# Substitutions at a nanobody's interface with YbeY

The target was the bacterial endoribonuclease YbeY: MEKNKIHINCQIKNFDKTLVEMMKIAVKTTLARFNEKEHYSLSILICDDDKIKTLNATYRGISSPTDVLSFPTYERLPGTDELYLGDIAISFPTTIRQARENQHPVSQELSLLCIHGVLHLLGYDHETQEEESKMWALQNEILTALGMSTHVSGGLRA

The starting nanobody, numbered sequentially along its chain, was: EVQLVESGGGLVQPGGSLRLSCAASDYILDILYMGWYRQAPGKGREFVAAIFSDGDLYYADSVKGRFTISRDNSKNTVYLQMNSLRAEDTAVYYCAARDLFPRGYYYWGQGTQVTVSS

A model of the two together, with the target as the first chain:
């Protein structure tokens, strides 16, 4: 049985390769909680604030930077038996700032943003209190499985 | 507007080799992958090979061990080295690229003919 495939594209100079491996683990751990018979794939772009602001403006009509964006597509990539979930963009400068604000390692903040982005690709949202609580609980379960702190509150805004 | 331009097709004997090239006519900033498809007479278009922006390689089973996809340092040109060619490799070969974020948009070349005949 083939495993999930995560394509990491980095636009940050001297990006720590151990962070790439940690991102892959976070995404695979998230996907493992869903249909084990499906072979998922997705891509993550690690970028700066200017790039993610451009994506936000171009595709969402919002002229501001953000920490993570998700673009679901749900397609079979030609030549694979994989269900391609979509694309995620993460701002690394924002990741660093939020890690400092939340007083935890950059690796933990980056993992949380990956988990959050994947859950959005899978159709989770936090528009209602019920949705928010469910998404929070799942994110905390996954962080615990990664051996990371579960003392994160308010989702990605914490 | 991005266009993909293929070259390197032609007539070759069984067992021979050809090298296909595909170059983007404009700069593509956020390509997820570039690859090759082919369409033989009377058949549907089939996947041949792809190289992803992170370096991952995919091959159809029918070409594994005979074809090699590669990319130049600029990442704007991909190559398909085709060795040990067989009659069943005869097809029009199309270059394709998929970018990130514009909801899975694909770019296609016009195709280049590969004919394997004695």

All structures and effects described here are a model's predictions, plausible but never checked by experiment.

## CDR2 and the CDR3 side chains

Step 1 made S53->G and Y58->N, which in this model appeared to leave the binder better at binding the target. In CDR2, S53 gave up its hydrogen bond to target N9, and the ring that had rested on target T80 became a small amide only skimming target P78 to T80. Binder Y33 settled against target P78, while binder R98 left target Y84. These contacts did not readily explain the gain. Both substitutions were carried forward.

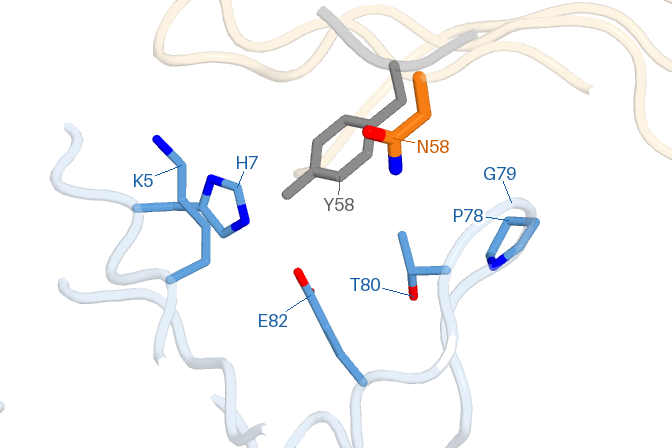
Y58->N near target K5, P78, G79 and T80, with the old side chain gray, the new one orange and target residues blue. The close-ups each come from a single predicted structure, whose polar contacts are dashed; only those that persist from model to model count as bonds in the text.

Given F52->Y, F101->Y and R103->H in step 2, the binder was predicted to bind far worse than the best design so far. Binder F52 had lain against target H7 and L77, F101 had filled a largely hydrophobic pocket around target L45, L55 and F71, and R103 had hydrogen-bonded to the backbone of target P72. The variant could not be placed reliably, so the cause stayed open.

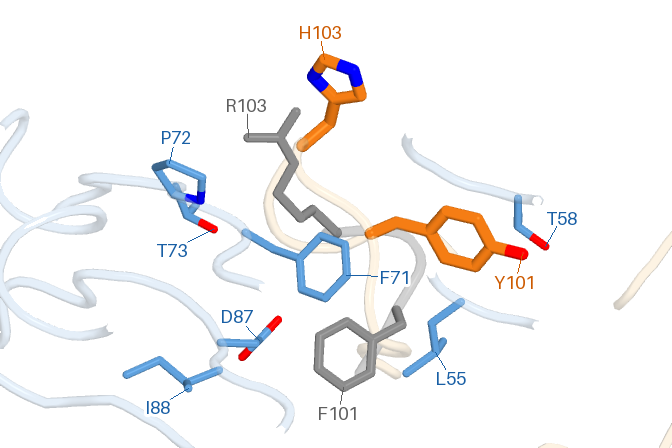
F101->Y and R103->H with target L55, F71, P72, T73 and D87.

In step 3, the predicted effect of L32->W, R98->N and R103->L was to weaken binding greatly. Binder L32 had touched target Y84, and R98 had formed salt bridges with target E75 and D87. No dependable complex emerged. Removing positive charge beside acidic target residues may have hurt, as may the bulky tryptophan.

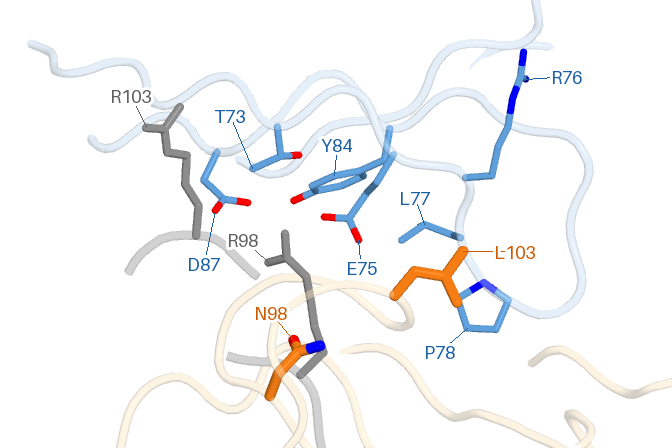
R103->L and R98->N, overlaid on the earlier design's pose, near target T73, E75 and D87.

Step 4 tried F52->K, N58->H and R103->K, and the modelled binder appeared worse at binding. K52 traded aromatic contact with target H7 and L77 for a salt bridge to target E82, but sat near the like charge of target K5, a plausible penalty. H58 hydrogen-bonded to the backbone of target G79, and K103 lay along target F71 and T73. Among other shifts, binder D30 lost its salt bridge to target K51.

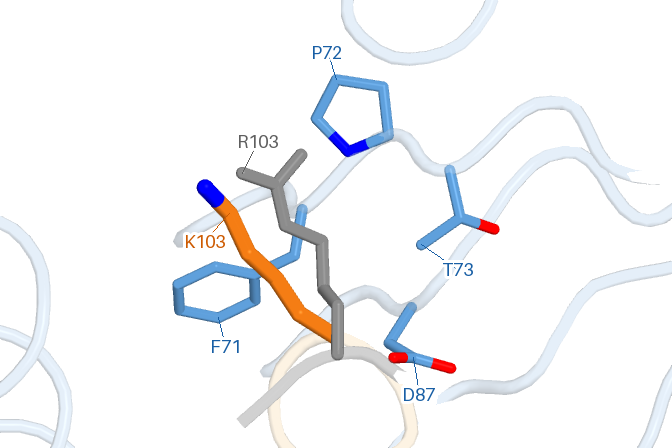
R103->K beside target F71, P72, T73 and D87.

## CDR1 and the target loop around P78

With L29->E and Y33->F in step 5, the binder was expected to bind about as well as before. Position 29 only grazed target Q11 as either leucine or glutamate, and F33 lost the tyrosine's contact with target P78, suggesting that neither CDR1 side chain contributed much. The step 1 design remained the best design so far.

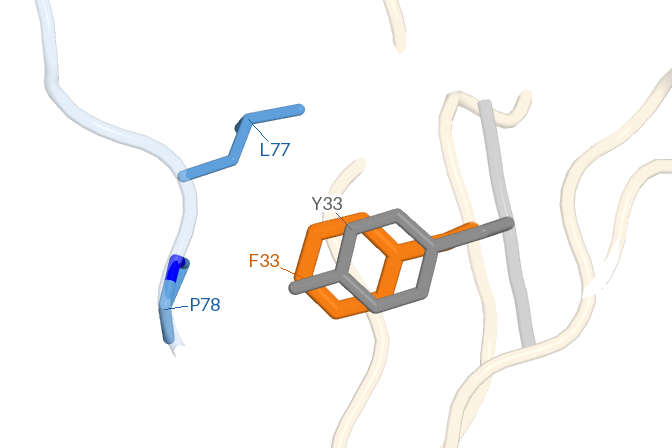
Y33->F next to target L77 and P78.

What Y33->F, F52->Y and R103->G did in step 6 was strengthen predicted binding. Y52 kept an aromatic ring against target H7 and L77, F33 again let go of target P78, and binder L32 gained contact with target L77. G103 lost the arginine's hydrogen bond to the target P72 backbone, so that bond seemed dispensable. No substitution could be credited alone, and all three were carried forward.

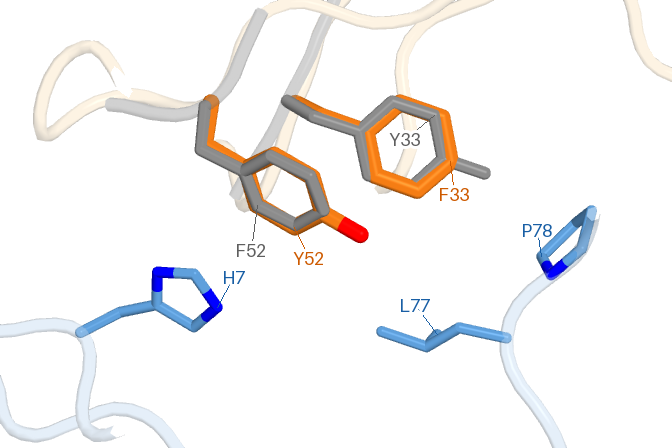
F52->Y and Y33->F with target H7, L77 and P78.

## The CDR3 tip and the charged edge of CDR1

In the model, step 7's D30->R, N58->S and F101->Y appeared to leave the binder far worse at binding. D30 had hydrogen-bonded to target Q11 and paired with target K51, and arginine did neither. Y101 lost the pocket contacts and rested on target Y59, S58 bonded to target E82 instead of the target P78 backbone, and the whole binder shifted. Charge reversal beside a lysine and a hydroxyl unsuited to a greasy pocket were both reasonable suspects.

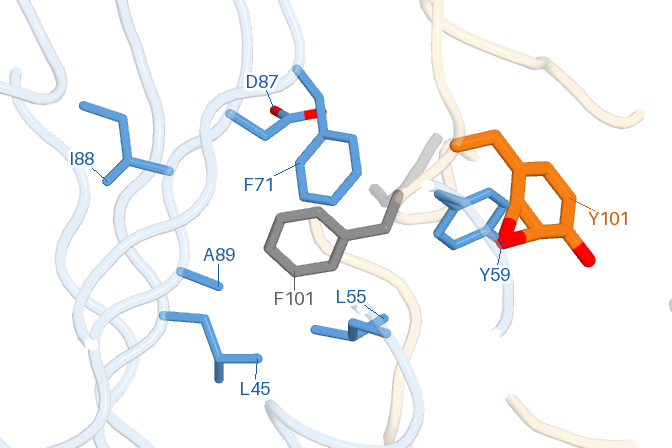
F101->Y with target L45, L55, Y59, F71 and A89.

Given D30->H, Y59->H and L100->N in step 8, the binder was predicted to bind much worse. The binder's own Y59 had made no lasting contact, whereas D30 had engaged target Q11 and K51, and L100 had leaned on target D87. That pointed toward the lost carboxylate or leucine, although there was no trustworthy arrangement in which to inspect the replacements.

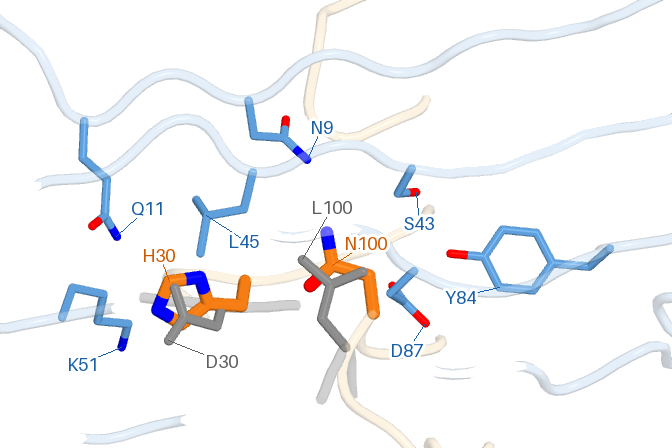
L100->N and D30->H with target Q11, K51 and D87.

The computed effect of N58->H, F101->I and G103->L in step 9 was to weaken binding. I101 still reached target L45, L55 and D87, but no longer target F71, I88 or A89, so it probably underfilled the pocket despite being hydrophobic. H58 lost the hydrogen bond to the target P78 backbone, and L103 merely brushed target Y59. New links from binder R98 to target D87 and binder Y106 to target E75 evidently did not compensate.

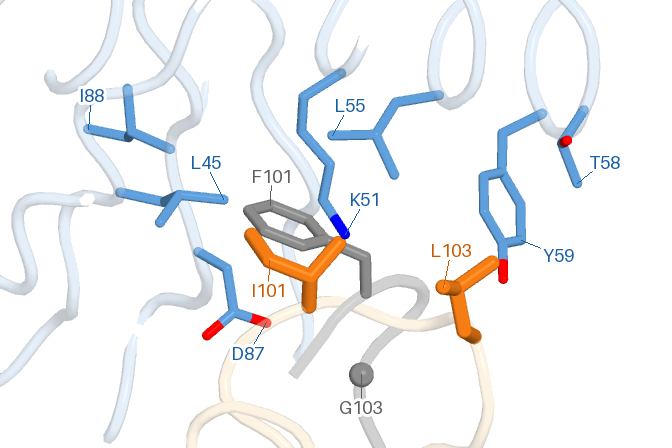
F101->I and G103->L among target L45, L55, Y59, D87 and I88.

Step 10 made L100->Y and F101->S, which appeared to leave the modelled binder far worse at binding. Serine is too small and polar to replace a phenyl ring among target L45, L55 and F71, so an emptied pocket was the natural reading. However, the binder's position was too uncertain to confirm this, and the tyrosine replacing L100 beside target D87 could have contributed.

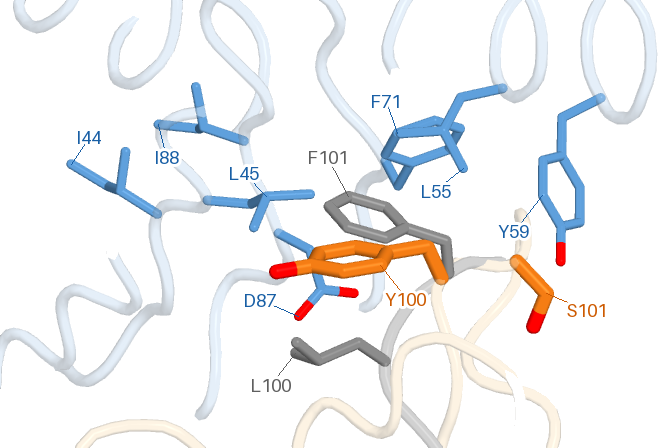
F101->S and L100->Y with target L45, L55, F71 and D87.

## The target strand from K5 to N9 and its surroundings

With D54->W, Y59->M and R98->S in step 11, the binder was expected to bind worse. W54 lay against target H7 and L77 but lacked the aspartate's hydrogen bond to that histidine. S98 gave up the salt bridge to target E75, and binder position 59 stayed out of contact. Binder D56 also lost its pairing with target K5, and binder D30 its bond to target Q11. Extra hydrophobic surface seemed a poor exchange for these polar links.

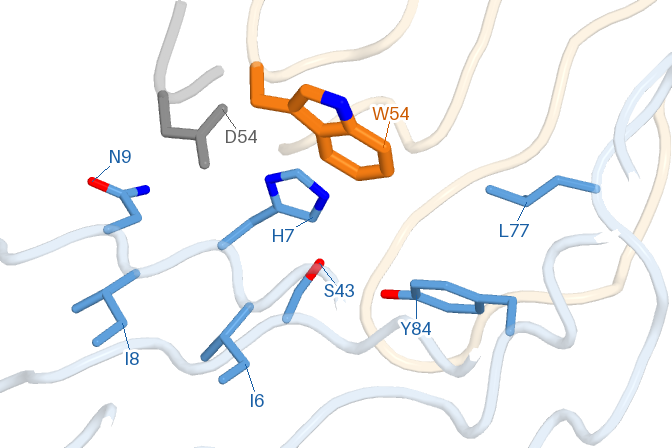
D54->W near target H7, N9 and L77.

What G53->Q, L100->Y and P102->K did in step 12 was weaken predicted binding. Q53 made fuller contact with target N9, and Y100 reached target S43 as well as D87, but K102 kept little of the proline's contact with target Y59. Binder L32 parted from target L77, and the salt bridge from binder D56 to target K5 broke. The larger side chains may have disturbed their neighbours' fit.

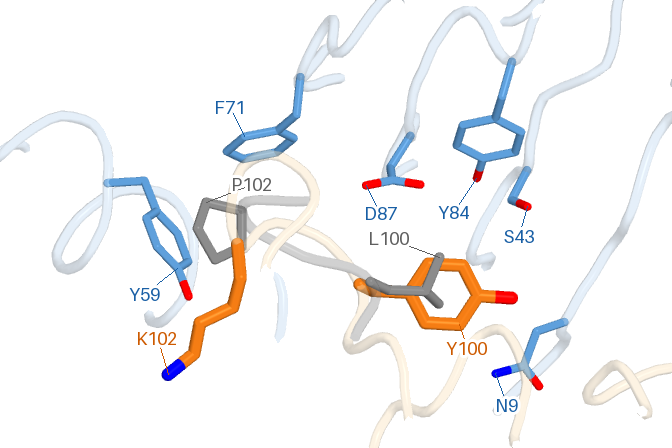
L100->Y and P102->K with target S43, Y59 and D87.

In this model, step 13's D54->S, L100->I and G104->K appeared to make the binder worse at binding. S54 touched target H7, I8 and N9 but dropped the hydrogen bond to the histidine. I100 stayed on target D87, and K104 found no stable partner, although the glycine had been near target E75. Contacts were reshuffled elsewhere too, with binder F47 leaving target P78, so no single cause stood out.

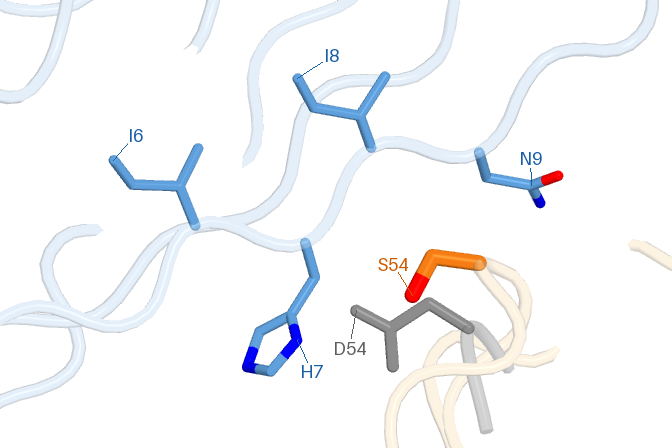
D54->S alongside target I6, H7, I8 and N9.

Given L29->F, Y52->D and F101->W in step 14, the binder was predicted to bind far worse. W101 touched the same pocket residues as phenylalanine, which did not prove an equally good fit, and F29 made no persistent contact. D52 abandoned target H7 and L77 for a salt bridge to target K5, close to the like charge of target E82. Binder D30 also lost its bonds to target Q11 and K51. The missing ring at 52 and the disrupted polar contacts could both have mattered.

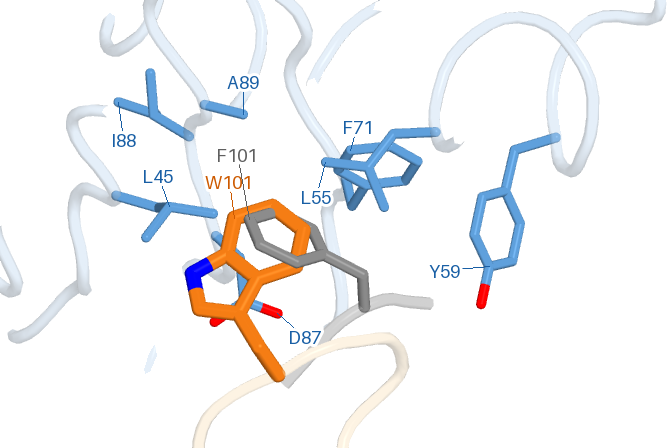
F101->W among target L45, L55, Y59, F71 and I88.

In step 15, the computed effect of D54->P, R98->L and Y106->N was to weaken binding sharply. Binder Y106 had been peripheral, but D54 had hydrogen-bonded to target H7 and R98 had paired with target E75. Neither proline nor leucine has a side chain capable of those bonds, and proline might also have distorted CDR2. Without a credible model of the complex, this remained inference.

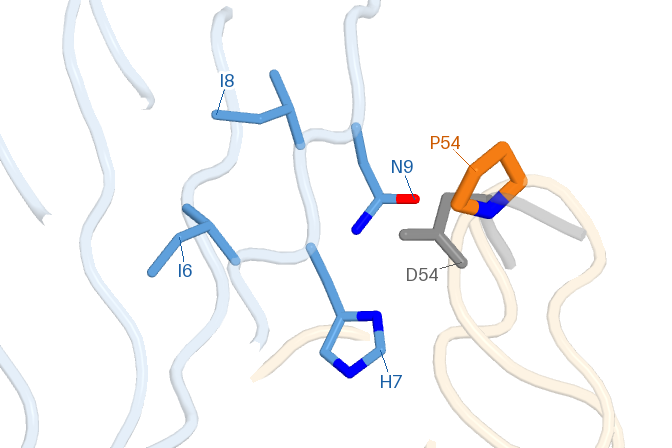
D54->P, overlaid on the earlier design's pose, beside target I6, H7, I8 and N9.

Step 16 tried I28->L, L29->D and N58->Y, and the modelled binder appeared worse at binding. Neither new CDR1 residue held on to the target, where the old ones had done little too. The restored Y58 exchanged the hydrogen bond to the target P78 backbone for one to target K5, while binder D56 lost its salt bridge to that lysine. The tyrosine may have competed with an existing partner.

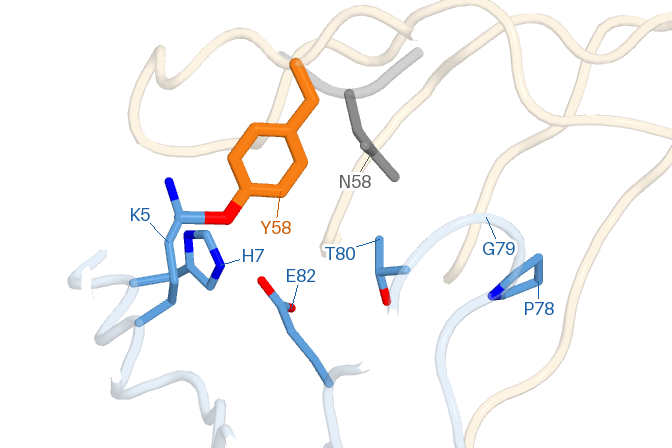
N58->Y near target K5, H7, P78 and T80.

## Along CDR3 and the neighbouring loops

With Y52->W and L100->I in step 17, the binder was expected to bind much worse. W52 kept contact with target H7 but touched target Y84 instead of L77, and I100 remained against target D87. Binder L32 lost target L77, and binder D56 lost its salt bridge to target K5. A wider ring or a beta-branched side chain may have strained the fit, though the contacts hardly explained so large a drop.

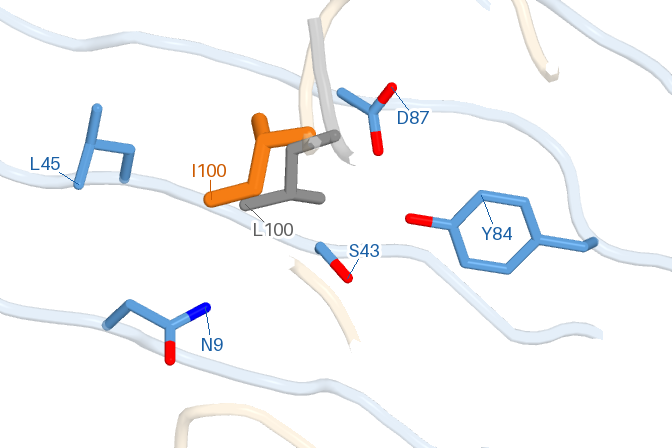
L100->I with target S43, L45, Y84 and D87.

What I31->V, D99->L and P102->E did in step 18 was strengthen predicted binding. V31 just reached target N9, position 99 had no lasting target contact before or after, and E102 touched target Y59 more lightly than proline had. Binder L32 left target L77, while the backbone of binder F101 gained a hydrogen bond to target D87. That bond had also appeared in steps 11 and 12, so it was an incomplete explanation, and a subtle change in CDR3 shape was possible. All three substitutions were kept.

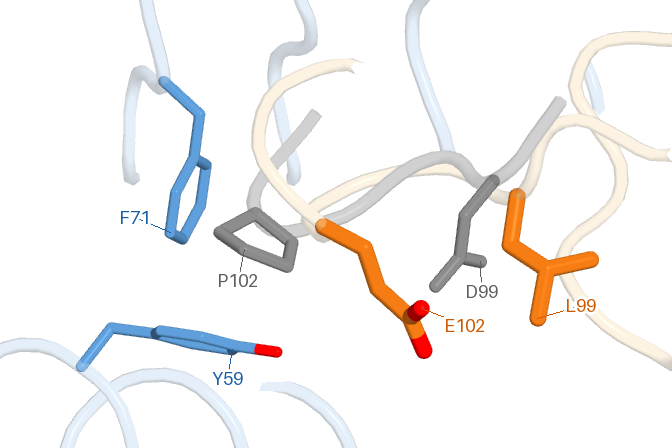
P102->E and D99->L with target Y59 and F71.

## The interface as a whole

The step 18 design was the best overall, and was predicted to bind far better than the start, with a confidently modelled interface. It carried I31->V, Y33->F, F52->Y, S53->G, Y58->N, D99->L, P102->E and R103->G.

Its sequence was: EVQLVESGGGLVQPGGSLRLSCAASDYILDVLFMGWYRQAPGKGREFVAAIYGDGDLNYADSVKGRFTISRDNSKNTVYLQMNSLRAEDTAVYYCAARLLFEGGYYYWGQGTQVTVSS

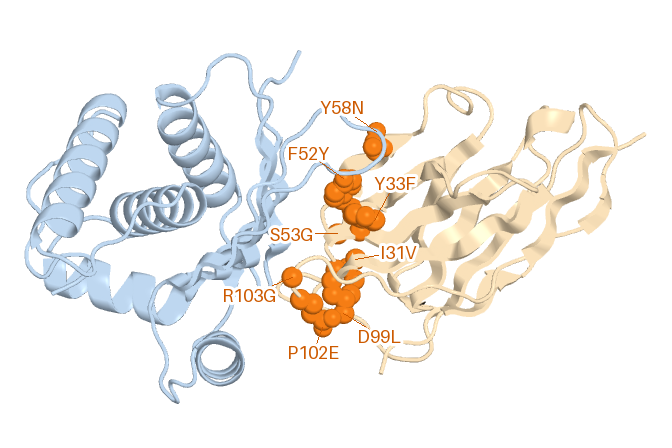
The final complex, with the target pale blue, the binder pale orange and side chains that differ from the start as orange spheres.

Substitutions always came in groups, so preferences at single positions were inferences. The predictions favored phenylalanine at binder 101, in the pocket formed by target L45, L55, F71, D87, I88 and A89. Every variant with a smaller, larger or more polar residue there fared worse. They also favored leucine at binder 100 against target D87, and tyrosine or phenylalanine at binder 52 against target H7. Binder L32 covered target Y84, and framework Y37 and F47, which were never varied, covered target P78.

Around these hydrophobic contacts, the predictions favored matched polar partners: binder D30 with target Q11 and K51, binder D54 with target H7, binder D56 with target K5, and binder R98 with target E75. Asparagine at binder 58 suited the backbone of the target loop at P78 and G79, and glycine was accommodated at binder 53 and 103. They argued against a charge or tryptophan at binder 52, a ring at 58, replacing D30, D54 or R98, and adding bulk that gained new contacts at the expense of existing salt bridges.